The binding site on this target, a Wzt C-terminal domain-containing protein from unclassified Candidatus Rokubacteria, poses a mixed chemical problem. A strand offers backbone hydrogen bonds, hydrophobic side chains lie alongside it, and charged residues sit close by. A 74-residue minibinder has to accommodate all three.

Target sequence: MLKAMLVCDLVIREEGTRKVSLIGVTHRISASRFPTTTRTLGVYAALTDALGAYRMRLDLTRLEDPTVTEQVGDLTVVFHDRNSLGEVTFDLSDLVLERPGTYQFRLRSDERVVGIVSLDVVQSLQAGGGP

Starting binder: GRPRDADGLISYFFLVVFRPPGGEPQEHVIILSADDDAEAEREVRDRAVRVLMDYHDLTDAADVRARLTVRQLN

Predicted starting complex, target first:
């Protein structure tokens, strides 16, 4: 069961304490030119009522042309307690976004989509040279 | 309600808004486990200050703390 799914600039995990900090939570990014490359981007998902090992895959699609879908993450997680928060994090470096649009990250377990989060990517008018 | 895990702890989700001097507000989310709301509120503020000081290379913890707002989401 999906409890939360978020996009952020950086995921920070504290060892041994089960604390997670999502820095710069966002639903929108802008760039002056395309294609654009993000420096870092984090995708966080929290699940409940899950037990056992799961292979989790993360897809990215632009809703304006969903036939172009890219797998951007793939990992295995093990959940030991149905009442604990089952956390899945993806650290995405150097993600290339070809065009502005409405992007959607889709988290899959096997062939089933278990979570979705959107990211609006917009073109800014200012090409970096401002006064 | 919010269930307790095998260790008796509740999972908390906090929205942390940081307003740096001369900058736009920044939204962060901190997730942690705690025994109760009072413990969670104390822990999230302490962690937010520590993480934001490190991320932004800041040295004045009291100033960072004064620029935070914290809201429980769950």
């Amino acid at each position: 069961m999906l409890k939360a799914m978020l996009v952020c600039d950086l995921v920070i995990r504290e060892e041994g304490t089960r604390k997670v900090s999502l820095i710069g939570v966002t639903h929108r990014i802008s760039a002056s030119r395309f294609p654009t490359t993000t420096r870092t981007l984090g995708v966080y998902a929290a699940l409940t009522d899950a037990l056992g090992a799961y292979r989790m895959r993360l897809d990215l699609t632009r809703l304006e042309d969903p036939t172009v879908t890219e797998q951007v993450g793939d990992l295995t997680v093990v959940f030991h307690d149905r009442n604990s928060l089952g956390e899945v994090t993806f650290d995405l470096s150097d993600l290339v976004l070809e065009r502005p649009g409405t992007y959607q990250f889709r988290l899959r377990s096997d062939e089933r989509v278990v979570g979705i989060v959107s990211l609006d990517v917009v073109q800014s008018l200012q090409a970096g040279g401002g006064p | 309600g919010r269930p307790r895990d095998a260790d008796g702890l509740i999972s908390y989700f906090f929205l942390v808004v940081f307003r740096p001097p001369g900058g736009e507000p920044q939204e962060h989310v901190i997730i942690l486990s705690a025994d109760d709301d009072a413990e969670a509120e104390r822990e999230v503020r302490d962690r937010a200050v520590r993480v934001l000081m490190d991320y932004h290379d800041l040295t004045d913890a009291a100033d960072v703390r004064a620029r935070l707002t914290v809201r429980q989401l769950n």

All structures here are computed, and each edit's effect is inferred from those predictions rather than measured. Residues written as a letter and number, such as K19, belong to the target; binder residues are given by position. Each mutant is compared with the parent sequence, the best design so far.

## Positions 6 and 55

The first mutant combines A to K at position 6 with Y to N at position 55. The loop alanine's backbone hydrogen-bonds to D81, and the helix tyrosine packs against L10 and I23. The pair is predicted to destabilize the complex greatly. Lysine keeps the backbone bond but brings positive charge near R18, while asparagine only grazes L10. Repulsion, lost packing or both could be responsible.

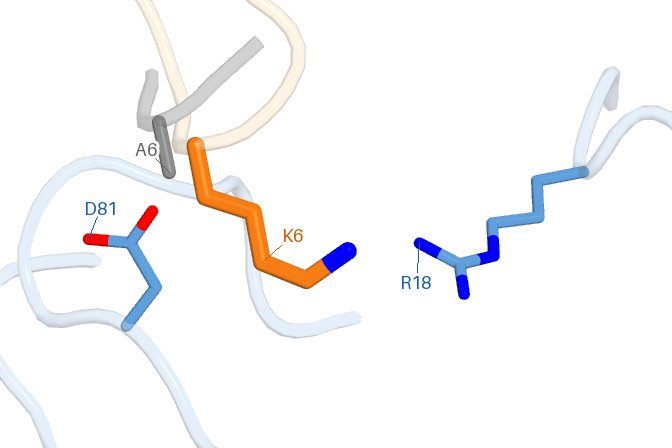
A to K at position 6 beside R18 and D81, with the old side chain gray, the new one orange and target residues blue. Here and below, any dashes link polar atoms that lie close in one sampled model; the text counts only contacts that most of the models share.

## Positions 7 and 30

D to Y at position 7 edits a loop residue salt-bridged to R18, and I to E at position 30 edits a second-strand residue resting on S21. This mutant ranks far lower, with no reliable binding pose. Losing the salt bridge or charging a packed position might each be costly.

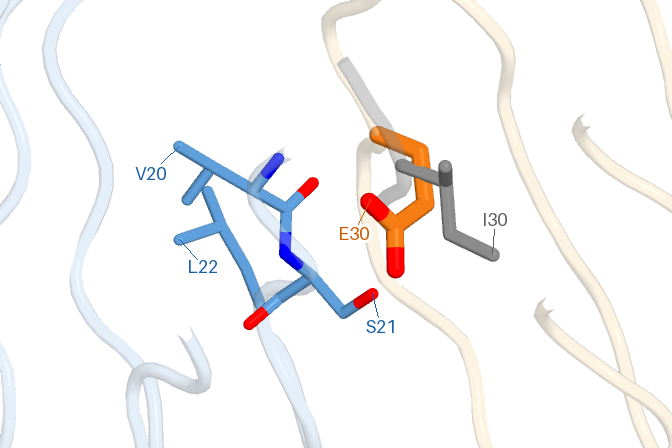
I to E at position 30, overlaid on the parent's pose, with V20, S21 and L22.

## Position 30

I to Y at position 30 changes the side chain against S21 by itself. The modelled interaction gets much weaker, and the binder's placement becomes uncertain. A rigid aromatic ring may fit poorly where the strands meet.

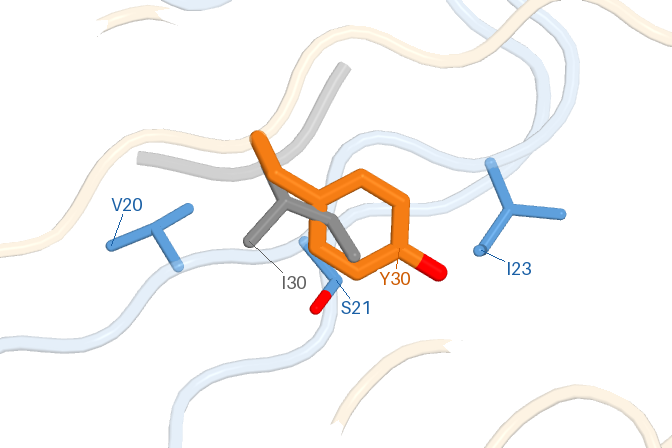
I to Y at position 30, overlaid on the parent's pose, with V20, S21 and I23.

## Positions 30 and 47

I to N at position 30, over S21, accompanies R to K at position 47, where the helix arginine salt-bridges E14, packs against K19 and hydrogen-bonds to S21. The result is a far poorer predicted binder. With no trustworthy pose, the two effects cannot be separated.

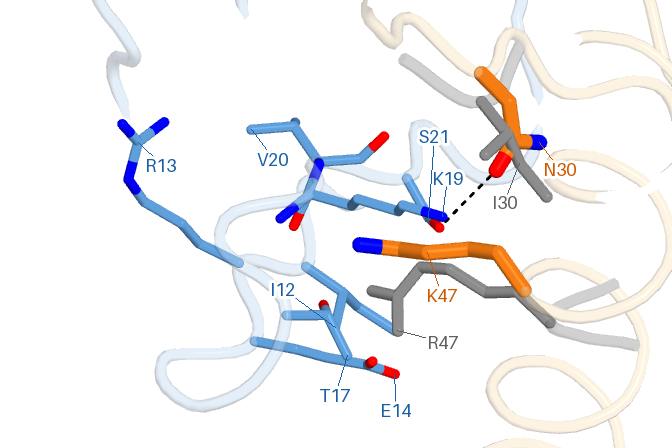
I to N at position 30 and R to K at position 47, near E14, K19 and S21.

## Positions 5 and 50

Next come D to N at position 5 and R to K at position 50. The loop aspartate pairs with R18 and touches S84; the helix arginine pairs with E14 but lies near the positive K19. The mutant ranks higher and becomes the parent sequence. Asparagine retains only S84, and lysine just reaches E14. Less repulsion from K19 may outweigh the lost salt bridges, though neither edit is tested alone.

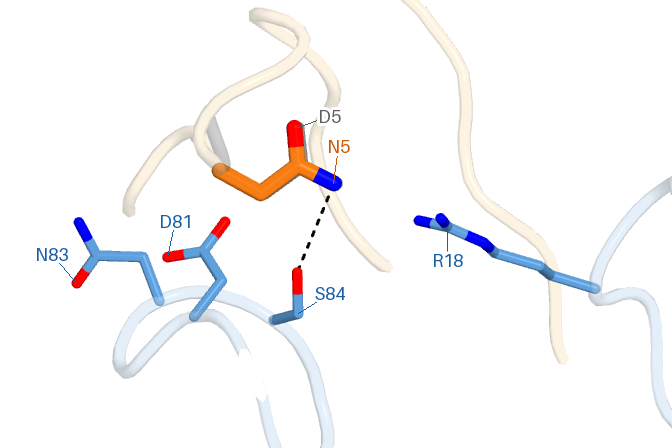
D to N at position 5, with R18, D81, N83 and S84.

## Position 30

I to Q at position 30 again alters the contact with S21. The edit is predicted to destabilize the complex. Glutamine packs against S21 and adds a hydrogen bond, while the binder's N-terminal loop shifts from D81, N83 and S84 toward L85. The new bond may not repay the cost of shielding a polar group from water.

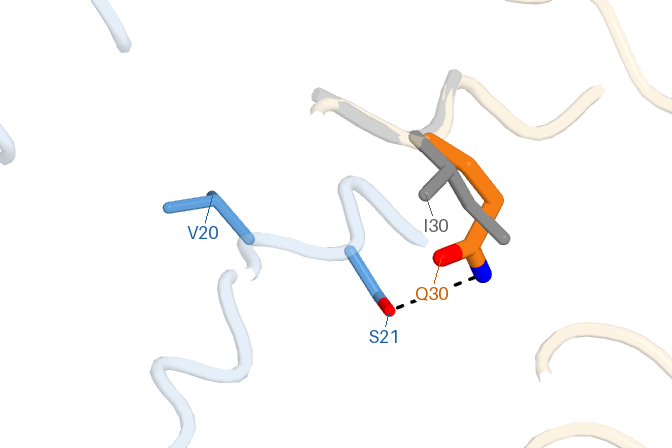
I to Q at position 30, with V20 and S21.

## Positions 13, 27 and 28

This mutant carries F to L at position 13, E to G at position 27 and H to V at position 28. The first-strand phenylalanine packs against A4, Y44, A46 and L85. On the second strand, glutamate pairs its backbone with G24 and V25, while histidine touches I23 and hydrogen-bonds to G24. The mutant ranks far lower and has no dependable pose. Reduced packing, a floppier strand and a lost hydrogen bond are all plausible causes.

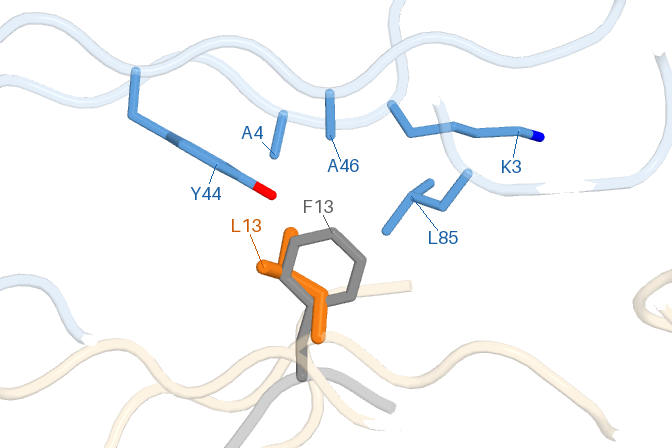
F to L at position 13, with K3, A4, Y44, A46 and L85.

## Position 43

E to G at position 43 replaces a helix residue that now only brushes K19. The modelled interaction gets weaker. Glycine makes no lasting contact, and the N-terminal loop again moves toward L85. Negative charge near K19 may help even at a distance, and glycine also supports helices poorly.

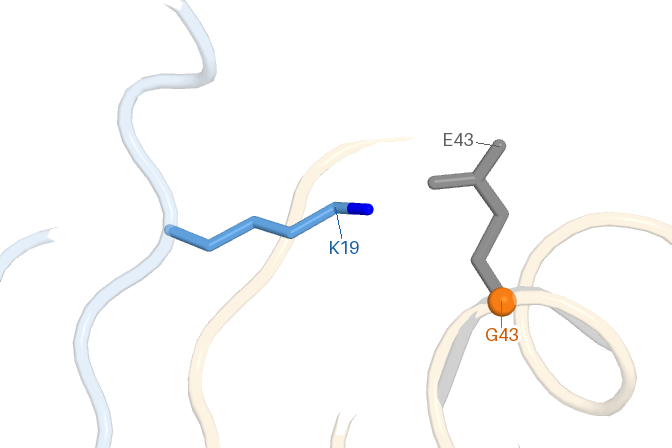
E to G at position 43, with K19.

## Positions 2, 5 and 57

The edits are R to L at position 2, N to D at position 5 and D to G at position 57. Of these loop residues, only the asparagine has a steady contact, with S84. This is a better predicted binder, and all three edits carry forward. Aspartate regains its R18 salt bridge despite the nearby negative D81, and positions 7, 9 and 33 gain packing against R18. Positions 2 and 57 remain out of contact, although indirect contributions are possible.

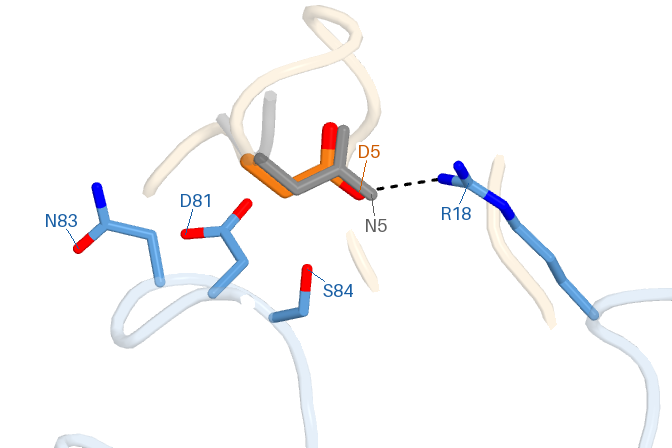
N to D at position 5, with R18, D81, N83 and S84.

## Positions 4 and 29

R to T at position 4 changes a loop residue skimming N83. V to Y at position 29 changes a strand residue that packs against L6, L22 and V25 and pairs its backbone with L22. The mutant ranks far lower, and no convincing pose emerges. Crowding by tyrosine is the likelier cause, but is not isolated.

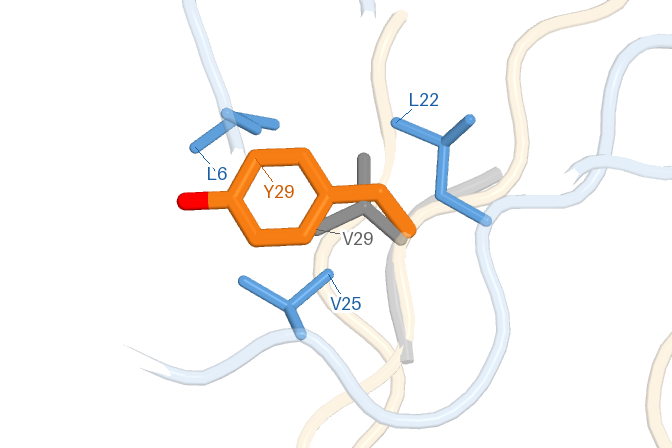
V to Y at position 29, with L6, L22 and V25.

## Positions 27, 32 and 33

Three second-strand edits come together: E to V at position 27, L to E at position 32 and S to Q at position 33. The old residues respectively bond through backbone to G24 and V25, graze R18 and K19, and pack against R18. The ranking is essentially unchanged, so the parent sequence stays. Valine preserves the backbone bonds, glutamine keeps R18, and glutamate salt-bridges K19. Packing lost elsewhere against R18 and E14 may offset that gain.

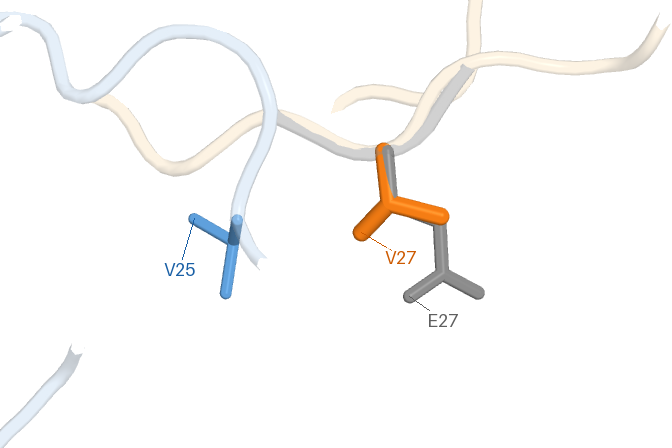
E to V at position 27, with V25.

## Positions 11 and 30

S to V at position 11, on the first strand against L85, joins I to M at position 30, against S21. The modelled interaction stays about as strong, and neither edit is kept. Both contacts survive while the N-terminal loop shifts toward L85. Flexible, nonpolar methionine may imitate isoleucine better than the polar or aromatic replacements do.

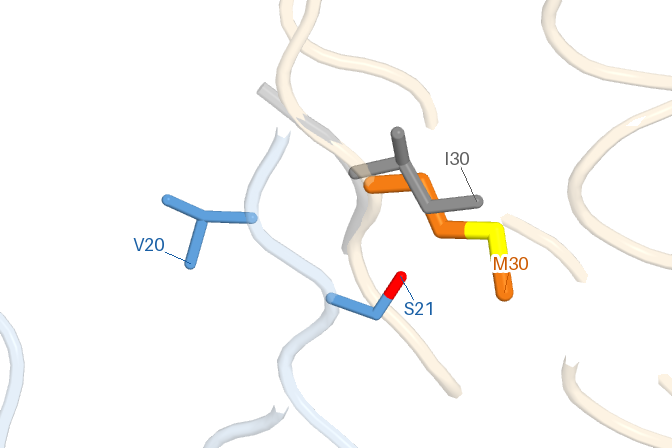
I to M at position 30, with V20 and S21.

## Position 47

R to Q at position 47 replaces an arginine that now salt-bridges E14 and packs against E14 and K19. The edit is predicted to stabilize the complex and enters the parent sequence. Glutamine gives up E14, stays against K19 and hydrogen-bonds to S21. A neutral polar group probably suits the positive K19 better.

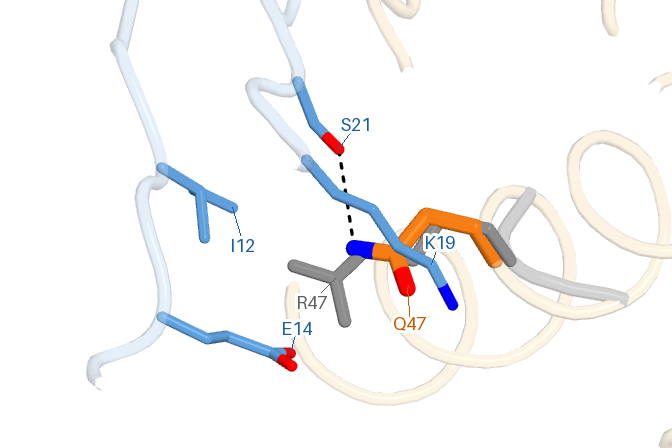
R to Q at position 47, with I12, E14, K19 and S21.

## Position 6

A to F at position 6 enlarges the residue whose backbone bonds to D81. The mutant ranks about level and is not retained. The bond persists and the ring adds packing against D81, but a charged partner presumably offers little hydrophobic reward.

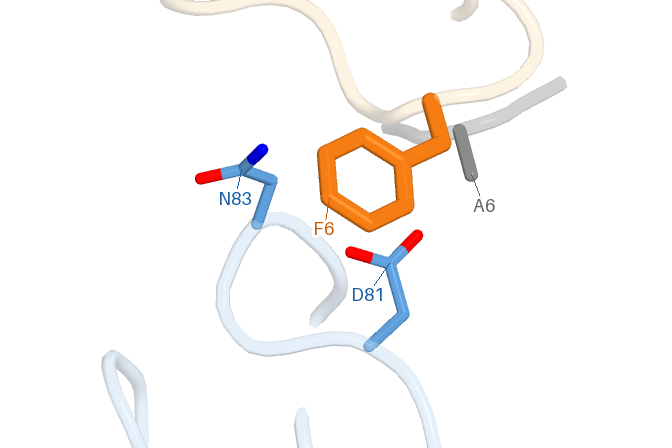
A to F at position 6, with D81 and N83.

## Position 31

I to W at position 31 alters a strand residue that pairs its backbone with V20 and packs against V20, L22 and Y44. This is a much poorer predicted binder. Tryptophan keeps the backbone bond and V20 packing but trades L22 and Y44 for R18, K19 and L85. It appears too large for isoleucine's hydrophobic niche.

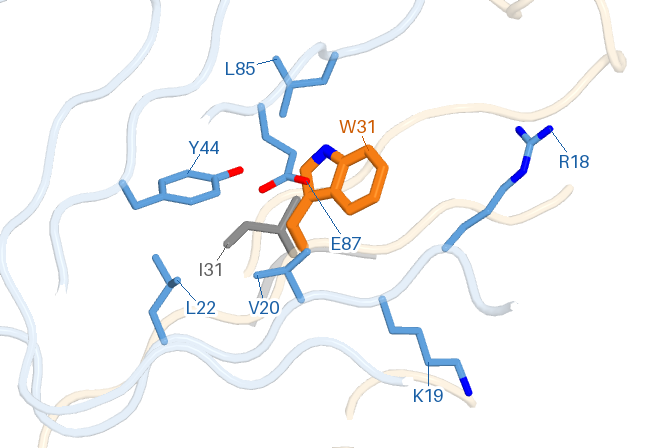
I to W at position 31, with R18, K19, V20, L22, Y44, L85 and E87.

## Positions 11, 29 and 47

This mutant has S to V at position 11, V to I at position 29 and Q to F at position 47. Serine touches L85; valine packs against L6, L22 and V25; glutamine contacts K19 and S21. The modelled interaction weakens. Positions 11 and 29 keep their partners, while phenylalanine lies against E14 and K19 without the S21 hydrogen bond. That loss may matter, as may contacts lost near the binder's N-terminus.

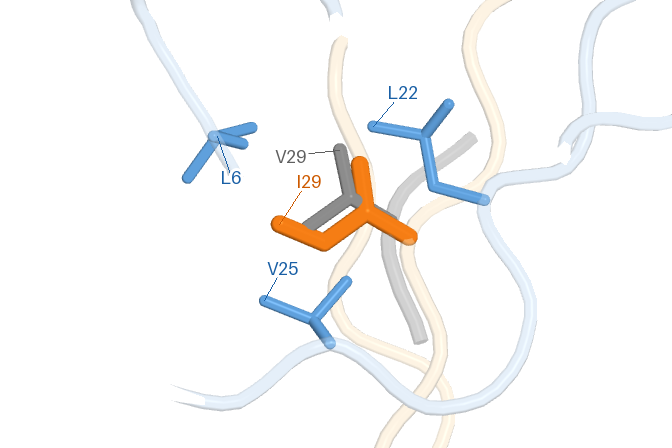
V to I at position 29, with L6, L22 and V25.

## Positions 5, 11 and 32

D to E at position 5, S to G at position 11 and L to N at position 32 replace residues that respectively contact R18 and S84, rest on L85, and graze R18 and K19. Together they are predicted to destabilize the complex severely. Asparagine packs against K19, but glutamate has no stable partner and glycine scarcely reaches K3 and L85. Positions 6, 7 and 9 also lose contacts, suggesting that the loop has come loose.

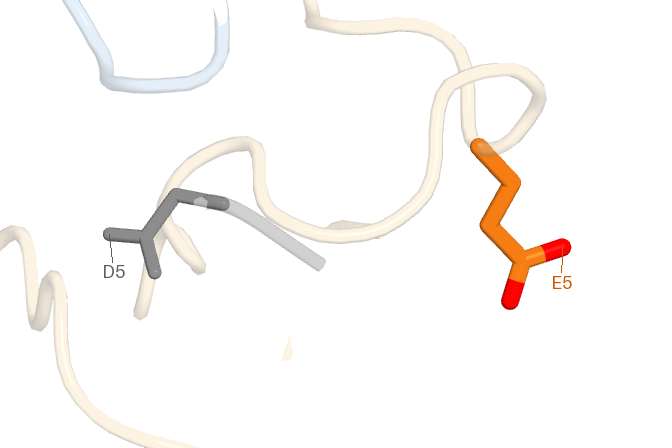
D to E at position 5, with the parent overlaid on the new pose and no target residue near enough to draw.

## Positions 7 and 31

D to N at position 7 changes a salt-bridge partner of R18, and I to T at position 31 changes the residue against V20, L22 and Y44. The mutant ranks lower. Asparagine makes no consistent contact. Threonine keeps the V20 backbone bond and hydrogen-bonds to E87, which apparently cannot replace the lost packing and salt bridge.

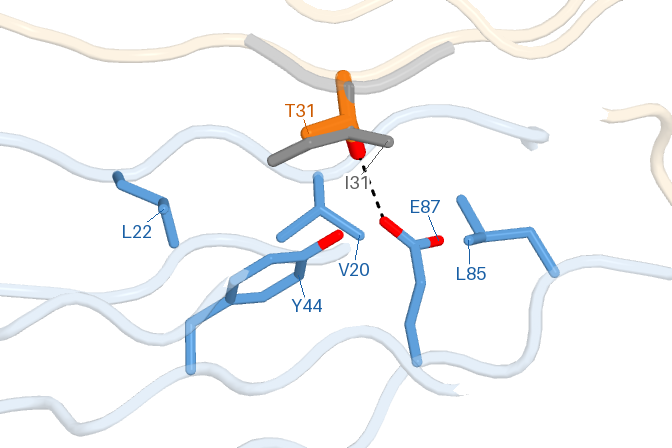
I to T at position 31, with V20, L22, Y44, L85 and E87.

## Positions 32 and 43

L to Y at position 32 and E to L at position 43 edit two residues that lightly touch K19, with the leucine also grazing R18. The result is a poorer predicted binder. Tyrosine packs against K19 and position 47 gains a hydrogen bond to it, but the new leucine has no steady contact and position 51 leaves S21. Losing negative charge near K19 would fit both replacements at position 43, though the contacts do not settle the cause.

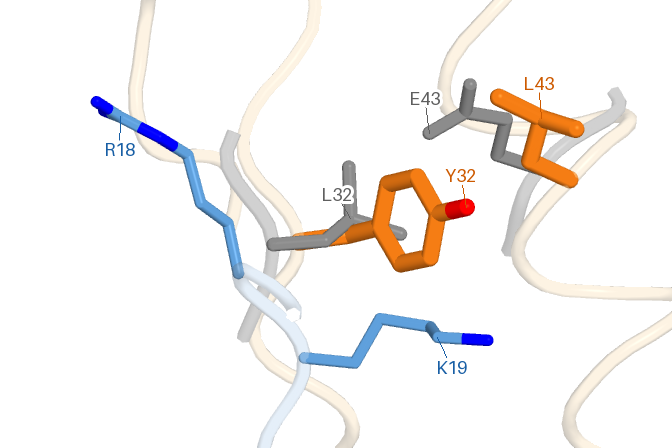
L to Y at position 32 and E to L at position 43, with R18 and K19.

## What the target favors

The best design overall: GLPRDADGLISYFFLVVFRPPGGEPQEHVIILSADDDAEAEREVRDQAVKVLMDYHGLTDAADVRARLTVRQLN

It ranks far higher than the start and has a confidently predicted interface. Its net edits are R to L at position 2, R to Q at position 47, R to K at position 50 and D to G at position 57.

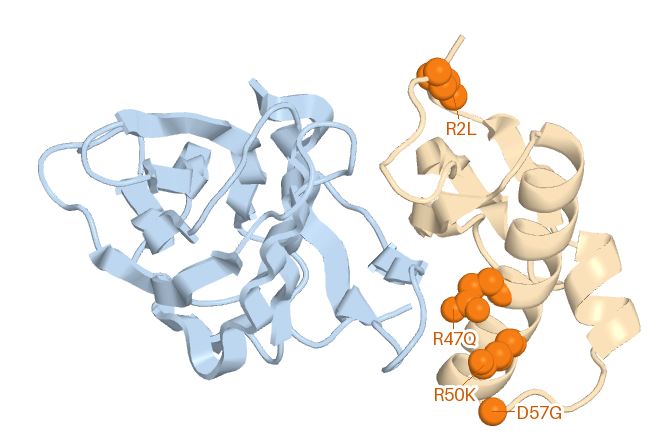
The final complex, with the target pale blue, the binder pale orange and side chains that differ from the start as orange spheres.

The predictions favor a binder strand that pairs its backbone with V20, L22, G24 and V25 through positions 27 to 31. It should carry moderately sized aliphatic side chains: valine at position 29, isoleucine or perhaps methionine at position 30, and isoleucine at position 31. Phenylalanine at position 13 and tyrosine at position 55 cover the flanking hydrophobic patches, although neither is tested alone.

Around this core, the models favor aspartates at positions 5 and 7 for R18, glutamate at position 43 near K19, and neutral glutamine at position 47 for K19 and S21. Lysine at position 50 pairs with E14 in the final model. The predictions argue against large aromatics at positions 29 to 31, polar replacements at positions 30 and 31, glycine at position 43 and, more tentatively, positive charge crowded against R18 or K19.